# Side chain by side chain: a nanobody against an IclR-ED domain

The target is an IclR-ED domain-containing protein from the Terrabacteria group, possibly just one domain of it: MAALDGEDAVQIARVPAGRVLSITLTTGTRLPAYATSMGRVLVAGLTDGEIERFLAQVTLHPLTPRTTTDPDRLREILMTVREQGWALVDQELEEGVRSFSAPVRDSTNRVVASLSMSCHATKVSLETIHDEYLPILTKAAGEISSRLGATM

The starting binder is a 121-residue nanobody: QVQLQESGGGLVQAGGSLRLSCTYSGQTEGIKSIGWFRQAPGKERETVATIFTSGDTTQYADAVKGRFTISRDNAKDTVYLEMNSLKPEDTAVYYCASLTSDSYYNFTFNWGQGTQVTVSS

Co-folded model of the target and the binder:
Amino acid sequence: MAALDGEDAVQIARVPAGRVLSITLTTGTRLPAYATSMGRVLVAGLTDGEIERFLAQVTLHPLTPRTTTDPDRLREILMTVREQGWALVDQELEEGVRSFSAPVRDSTNRVVASLSMSCHATKVSLETIHDEYLPILTKAAGEISSRLGATM
Amino acid sequence: QVQLQESGGGLVQAGGSLRLSCTYSGQTEGIKSIGWFRQAPGKERETVATIFTSGDTTQYADAVKGRFTISRDNAKDTVYLEMNSLKPEDTAVYYCASLTSDSYYNFTFNWGQGTQVTVSS
């Protein structure tokens, strides 16, 4: 699970055996929000003005040959993420890695975190992610959001 | 930790050609890519072309595809940008930048000081 900090998505929790949430934010993994499914979910949950500020400040450095580096294309992606309620990133952070995320909302219905999974691109097809894993992930994120007081 | 030095900028007429060079040094074993960025007056810095150390795979901005070529000479620790069919819109300061990454996705970007390219009509 990750939260937004400036231009980065910060991993704030894992669910290891026996743990629910880690609060060690200063030692959390930081990932570039523009190239990660968790970051795209978080940024898509911002206001339109905040999204434009993010796009104006971020340098869209190519991290792989597949990284989205056009801010107009990234804006389109963020609007799609907002509407569909999930993000899928296909090898834009790291070659061979696919990741997907869904929003976690609080009682104000704001996006406060993202719930994420990743897999190897050679082992899990885009079709399998879309048809099998995304419905499970979005349902899980919705259940967490409901327990935080979110209304659909 | 990575130092980059650009060279080869200058004034050229539209339709002309220019080659930029970027020599890199320092702790270079962690470099994942080296790329060219540009910033025109009143505009944001944008990517132009990138070469990745894995397989020398390349990426180009749409505006320069077919006109610019990025290449690497590992013996000289140098990356080149061959710019052909130059247009006045290509006028900018061109920056060389390196990407270093560790296994925890800590990305470090190192920038050169830039070299001016001016394309006259």
């Amino acid at each position: 699970m990750a939260a937004l900090d400036g231009e980065d998505a910060v991993q704030i929790a894992r669910v290891p055996a026996g743990r629910v949430l880690s609060i060690t934010l200063t030692t959390g993994t930081r990932l570039p929000a523009y190239a990660t499914s968790m970051g795209r979910v978080l940024v898509a949950g911002l206001t339109d003005g905040e999204i434009e500020r993010f796009l104006a400040q971020v340098t869209l450095h190519p991290l792989t040959p597949r990284t989205t580096t056009d801010p107009d294309r990234l804006r389109e992606i963020l609007m799609t993420v907002r509407e569909q309620g999930w993000a899928l990133v296909d090898q834009e952070l790291e070659e061979g890695v696919r990741s997907f995320s869904a929003p976690v909302r609080d009682s104000t219905n704001r996006v406060v975190a993202s719930l994420s999974m990743s897999c190897h691109a050679t082992k899990v097809s885009l079709e399998t992610i879309h048809d099998e894993y995304l419905p499970i992930l979005t349902k899980a994120a919705g259940e967490i959001s409901s327990r935080l007081g979110a209304t659909m | 930790q990575v130092q980059l030095q650009e060279s080869g900028g200058g004034l050229v007429q539209a339709g002309g050609s220019l080659r930029l060079s970027c020599t890199y040094s320092g702790q270079t074993e962690g470099i994942k890519s080296i790329g060219w960025f540009r910033q025109a007056p009143g505009k944001e810095r944008e990517t132009v072309a990138t070469i990745f150390t894995s397989g020398d795979t390349t990426q180009y901005a749409d505006a320069v595809k077919g006109r610019f070529t990025i290449s690497r000479d590992n013996a000289k620790d140098t990356v080149y940008l061959e710019m052909n069919s130059l247009k006045p819109e290509d006028t900018a300061v061109y920056y060389c930048a390196s990407l270093t990454s560790d296994s925890y996705y800590n990305f470090t970007f190192n920038w050169g000081q830039g070299t001016q390219v001016t394309v006259s009509s």

Numbering runs sequentially along each chain, with no antibody scheme. The site is mostly loops: the target's stretch from Thr59 to Thr69, including His61, Pro62, Leu63 and Pro65, plus patches around Leu31 and around Leu93 and Glu94.

All structures and binding effects here are computed, not measured. Each variant makes substitutions in the nanobody and is compared with the running best.

## 1. What do threonine 57 to tyrosine and glutamine 59 to tyrosine do?

Predicted binding is far weaker. In the starting CDR2, Thr57 rests on the target's Pro65, and Gln59 hydrogen bonds to the backbone of Pro65 and Thr67. The variant has no reliable pose. The rings may crowd this loop, but neither can be singled out.

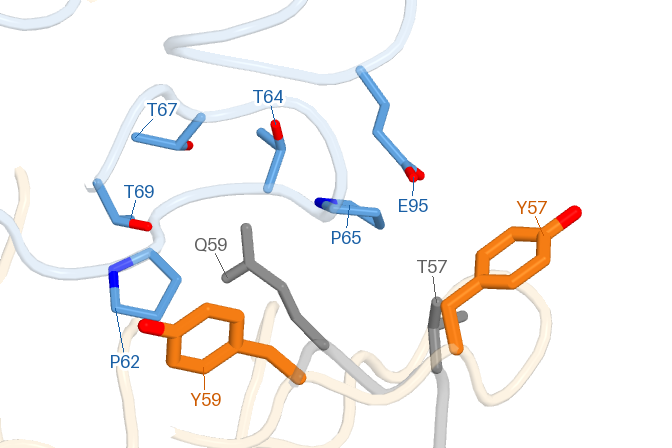
Tyrosines at 57 and 59 near the target's Pro65 and Thr67, with old side chains gray, new ones orange and target residues blue. Dashes in these pictures mark polar contacts in a single prediction; a bond that most other predictions lack is treated as absent in the text.

## 2. How does phenylalanine 52 to tyrosine fare?

The calculation strongly disfavors it. Phe52 in CDR2 lies along the target from Pro62 to Pro65, and with tyrosine the complex becomes uncertain. The extra hydroxyl may find neither room nor a partner there.

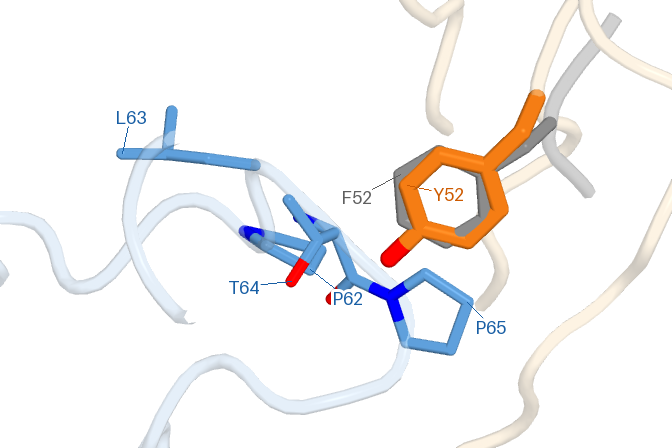
Phenylalanine 52 to tyrosine beside the target's Pro62 through Pro65.

## 3. What about phenylalanine 52 to serine?

This is predicted to be very damaging, with no dependable pose. Serine cannot cover the surface that the ring does. Taken with the tyrosine result, this suggests the target's prolines need a broad, purely nonpolar face.

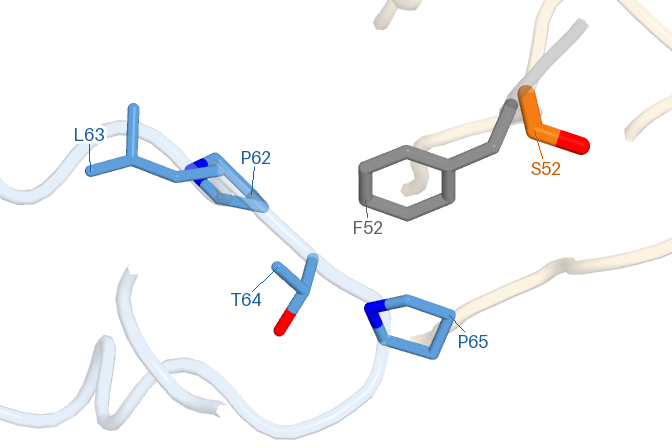
Phenylalanine 52 to serine, laid onto the earlier pose, with the target's Pro62 through Pro65.

## 4. What follows from phenylalanine 107 to tyrosine and phenylalanine 109 to tyrosine?

Computed binding weakens sharply. In CDR3, Phe107 sits against the target's Pro32, Leu63 and Leu93, and Phe109 against His61. The variant cannot be placed reliably. Burying a hydroxyl among leucines could be costly, though either substitution might be responsible.

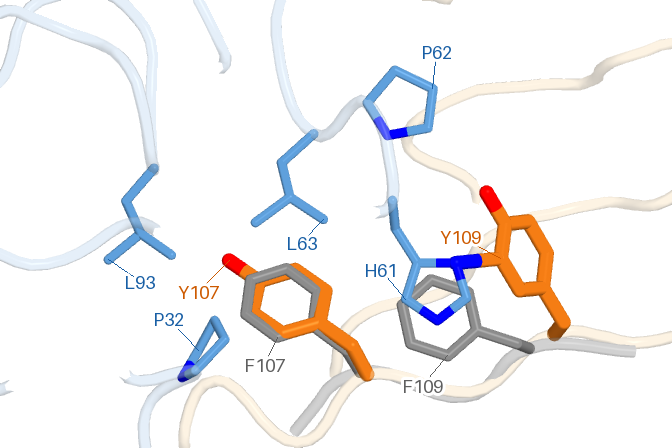
Tyrosines at 107 and 109 with the target's Pro32, His61, Leu63 and Leu93.

## 5. How do leucine 99 to histidine and phenylalanine 109 to histidine perform?

The pair is heavily disfavored by the calculation, and its pose is uncertain. Leu99 in CDR3 originally meets the target's Leu63, while Phe109 meets His61. Polar imidazoles may be poor substitutes in this packing, but their effects cannot be separated.

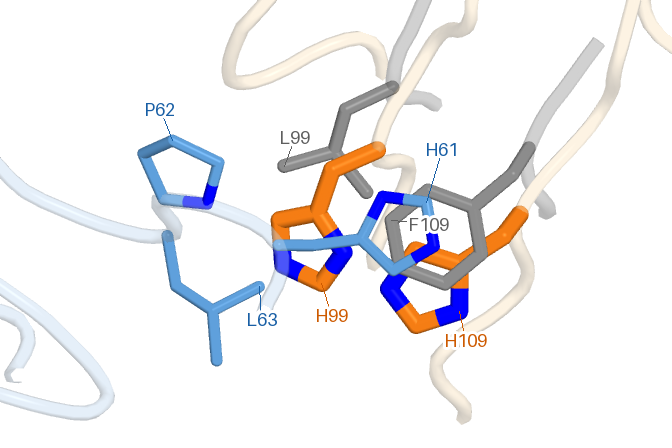
Histidines at 99 and 109 near the target's His61, Pro62 and Leu63.

## 6. What does threonine 57 to tryptophan do?

Predicted binding is much weaker, and no convincing pose emerges. Threonine's small side chain fits against the target's Pro65, where an indole probably lacks room. Bulk at 57 could therefore also account for variant 1.

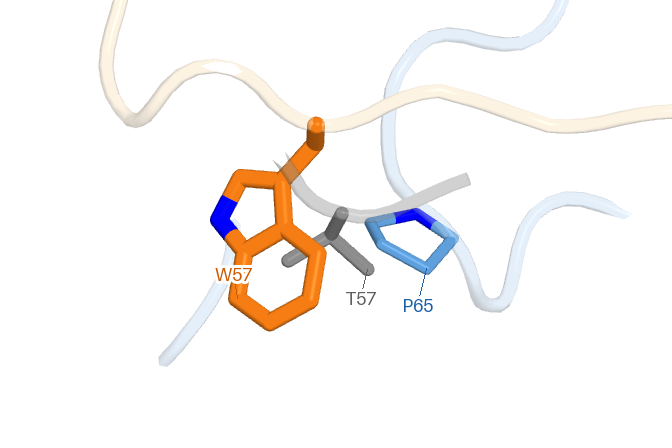
Threonine 57 to tryptophan beside the target's Pro65.

## 7. What happens with phenylalanine 109 to serine?

Predicted binding is stronger, and this variant becomes the running best. Serine still touches the target's His61. The nanobody's Leu99 now reaches His61 too, while framework Phe37 loses contact with Pro62. Removing the ring may let its neighbors settle around the histidine.

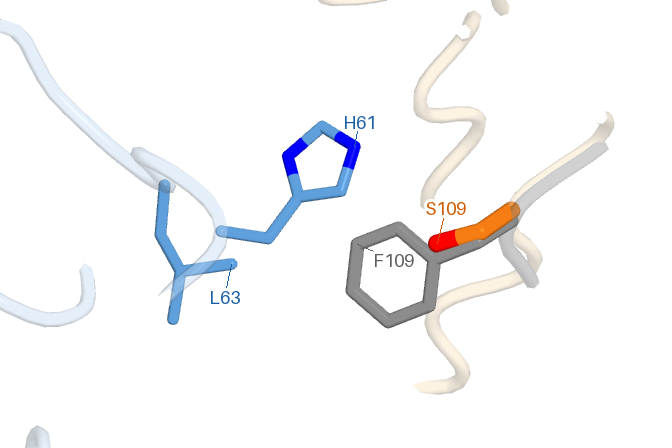
Phenylalanine 109 to serine near the target's His61 and Leu63.

## 8. How does threonine 50 to isoleucine fare?

It is predicted to be severely damaging. Thr50 in CDR2 presses against the target's Pro62, and the isoleucine variant has no trustworthy pose. Isoleucine keeps the branched shape but is larger and lacks the hydroxyl, either of which may matter.

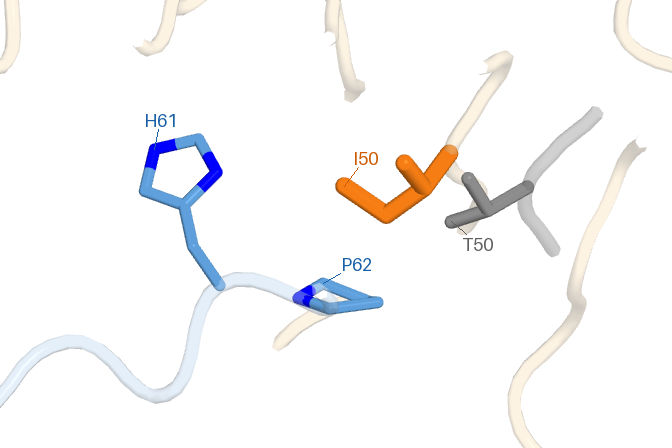
Threonine 50 to isoleucine near the target's His61 and Pro62.

## 9. What about serine 33 to aspartate?

The calculation disfavors it by a wide margin, leaving the pose unresolved. Ser33 in CDR1 only grazes the target's Pro62, so lost contact explains little. A charge partly buried beside the proline is a possible cause.

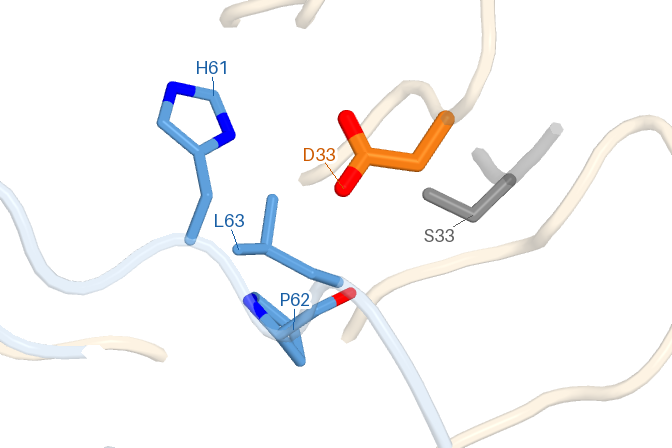
Serine 33 to aspartate near the target's His61, Pro62 and Leu63.

## 10. What do threonine 57 to serine and glutamine 59 to phenylalanine do?

Together they are predicted to be advantageous, and both join Ser109 in the running best. Ser57 only brushes the target's Pro65 and Glu95, where threonine packed on Pro65. Gln59 touched Pro62 and hydrogen bonded to the target's backbone; Phe59 gives up those bonds and lies across Pro62, Pro65 and Thr69. The nanobody's Leu99 also loses its contact with Leu63.

Aromatic rings pack well on prolines, which may repay the lost bonds, but this variant cannot divide the credit.

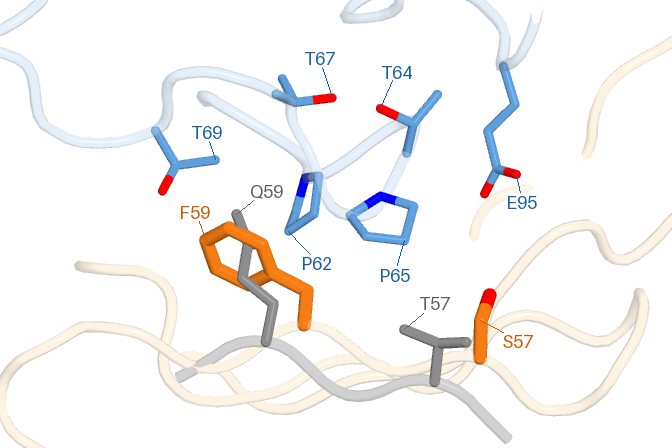
Serine at 57 and phenylalanine at 59 with the target's Pro62, Pro65, Thr69 and Glu95.

## 11. How does tyrosine 105 to valine perform?

Predicted binding is weaker. Tyr105 in CDR3 spans the target's Leu25, Leu31, Leu93 and Glu94, and hydrogen bonds to Glu94. Valine meets only Thr29 and Leu31, apparently too short to bridge the patch. Closer packing of the nanobody's Ser109 on His61 does not compensate.

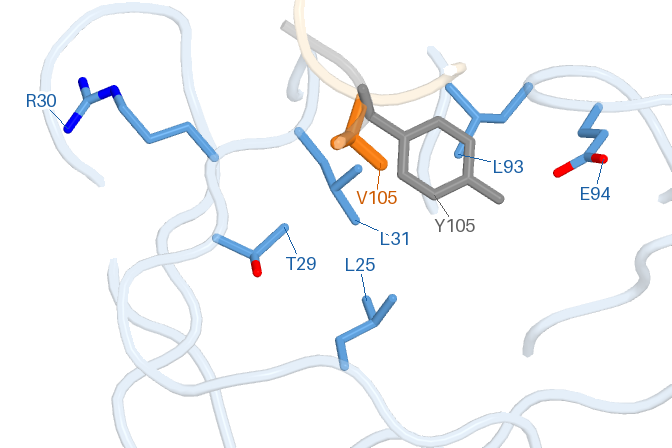
Tyrosine 105 to valine among the target's Thr29, Leu31, Leu93 and Glu94.

## 12. What follows from phenylalanine 59 to glutamine and serine 109 to phenylalanine?

This double reversion is strongly disfavored by the calculation. Gln59 recovers its backbone hydrogen bonds but gives up packing on the target's Pro65 and Thr69. Phe109 meets His61 and Leu63, Leu99 regains Leu63, and Phe37 loses the target's Thr59. The restored contacts do not explain the drop, which suggests that Ser57 alone cannot sustain the earlier gains.

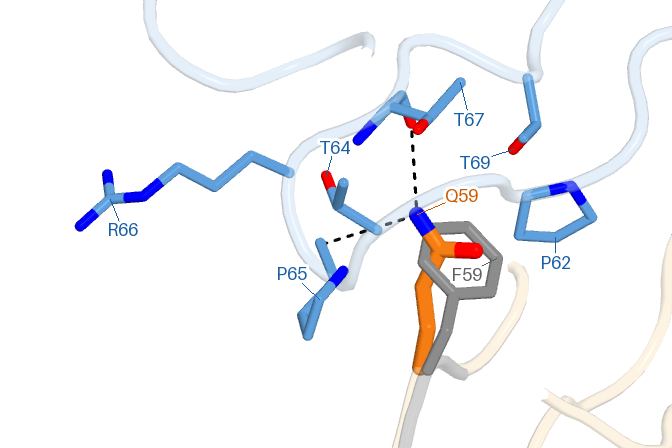
Phenylalanine 59 to glutamine with the target's Pro62, Pro65, Thr67 and Thr69.

## 13. What does phenylalanine 59 to glutamate do?

Computed binding is far weaker, with no settled pose. The ring covering the target's Pro62, Pro65 and Thr69 gives way to a carboxylate. Glutamate probably suits this surface poorly, as it offers neither a flat nonpolar face nor glutamine's hydrogen bond donors.

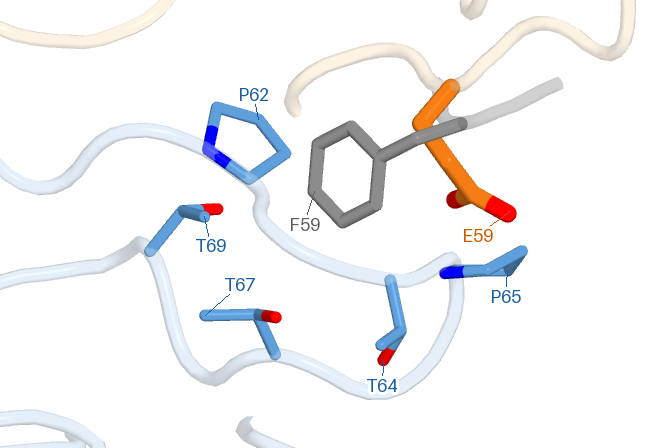
Phenylalanine 59 to glutamate near the target's Pro62, Pro65 and Thr69.

## 14. What about tyrosine 105 to serine?

The calculation disfavors it. Serine merely skims the target's Arg30 and Leu31, losing tyrosine's packing across the leucines and its bond to Glu94. As with valine, reach seems to be the problem, and a hydroxyl alone is not enough.

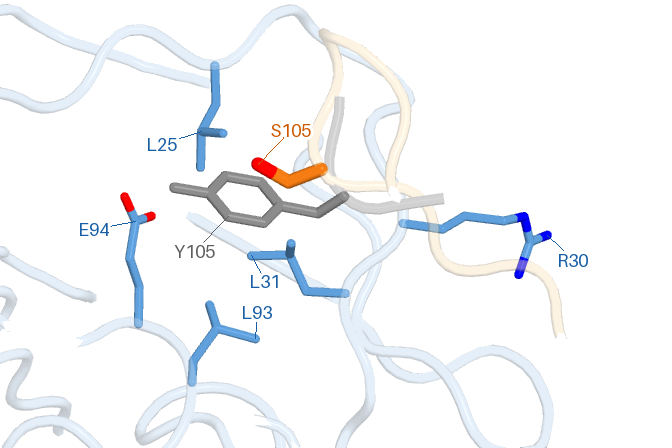
Tyrosine 105 to serine with the target's Arg30, Leu31, Leu93 and Glu94.

## 15. How do leucine 99 to phenylalanine and tyrosine 105 to tryptophan fare?

They are predicted to be very damaging, and the pose is unreliable. The substitutions enlarge the side chains facing the target's His61 and its Leu31 and Leu93 patch, respectively. Either or both may overfill the space.

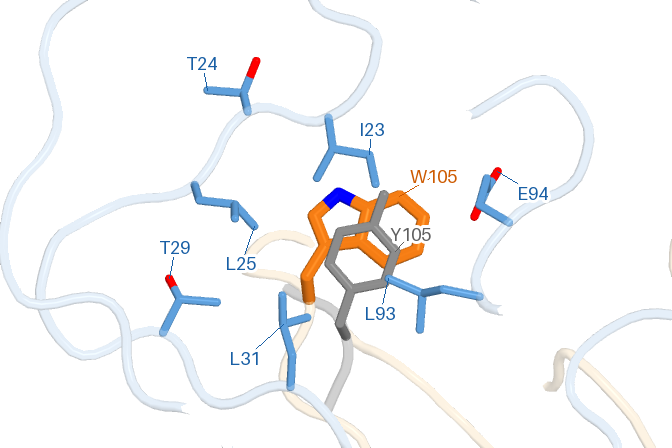
Tyrosine 105 to tryptophan near the target's Leu25, Leu31, Leu93 and Glu94.

## 16. What happens with threonine 50 to leucine and leucine 99 to asparagine?

Predicted binding falls steeply, with no credible pose. Leucine adds bulk where Thr50 meets the target's Pro62, echoing isoleucine in variant 8. Asparagine puts a polar amide where Leu99 packs on His61. Their separate costs are unknown.

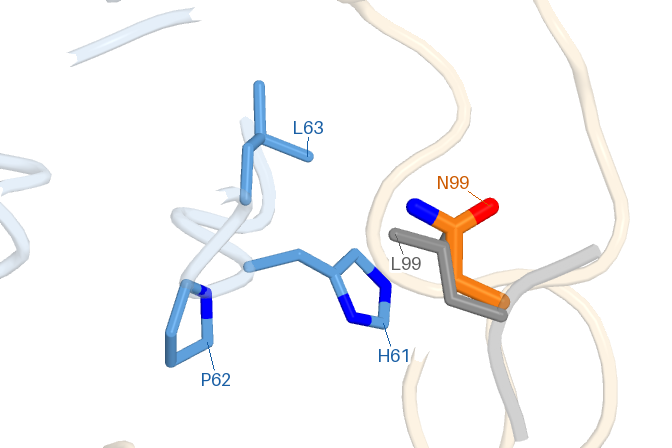
Leucine 99 to asparagine, laid onto the earlier pose, with the target's His61, Pro62 and Leu63.

## 17. What does serine 109 to glutamate do?

It is favored by the calculation and becomes the running best. Ser109 by now scarcely touches the target's His61, whereas Glu109 hydrogen bonds to it, plausibly because the longer side chain brings an acceptor within reach. Elsewhere in CDR3, Tyr104 takes over the packing and hydrogen bond with the target's Glu94 from Tyr105, which also leaves Leu25.

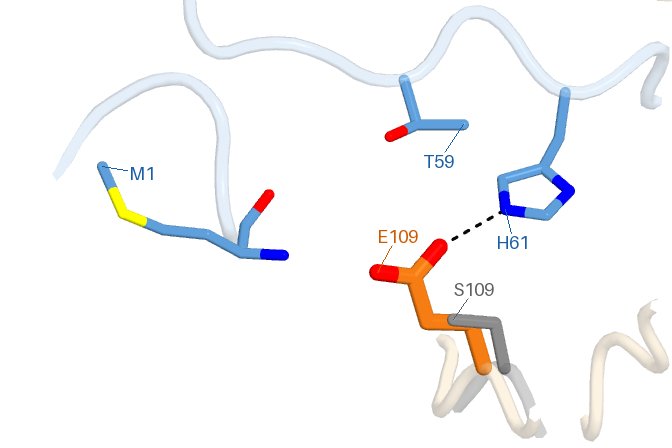
Serine 109 to glutamate near the target's Thr59 and His61.

## What this target wants from a binder

The overall best is variant 17, which carries Ser57, Phe59 and Glu109: QVQLQESGGGLVQAGGSLRLSCTYSGQTEGIKSIGWFRQAPGKERETVATIFTSGDSTFYADAVKGRFTISRDNAKDTVYLEMNSLKPEDTAVYYCASLTSDSYYNFTENWGQGTQVTVSS

Its predicted binding is far stronger than that of the starting design, and its interface is modelled with confidence.

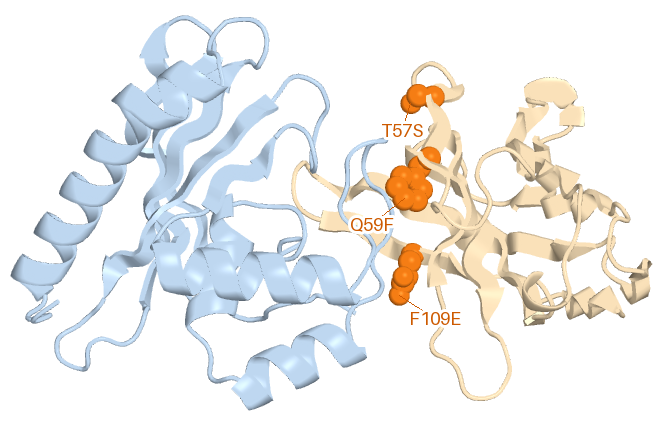
The final complex, with the target pale blue, the nanobody pale orange and side chains that differ from the start as orange spheres.

Along the target's Pro62 to Pro65, the predictions favor nonpolar rings at nanobody positions 52 and 59, with small side chains at 50 and 57. At His61 they favor a hydrogen-bonding glutamate at 109 over a ring, alongside packing from Leu99 and framework Phe37 and Trp111.

Across the target's Leu31, Leu63 and Leu93, they favor keeping the aromatic reach of Tyr105 and Phe107, while Tyr104 bonds to Glu94. Phe107 and Leu99 are changed only in pairs, so their requirements are less certain.

The calculations argue against added bulk at 50 or 57, tyrosine or serine at 52, short side chains at 105, and negative charge at 33 or 59, beside the target's prolines.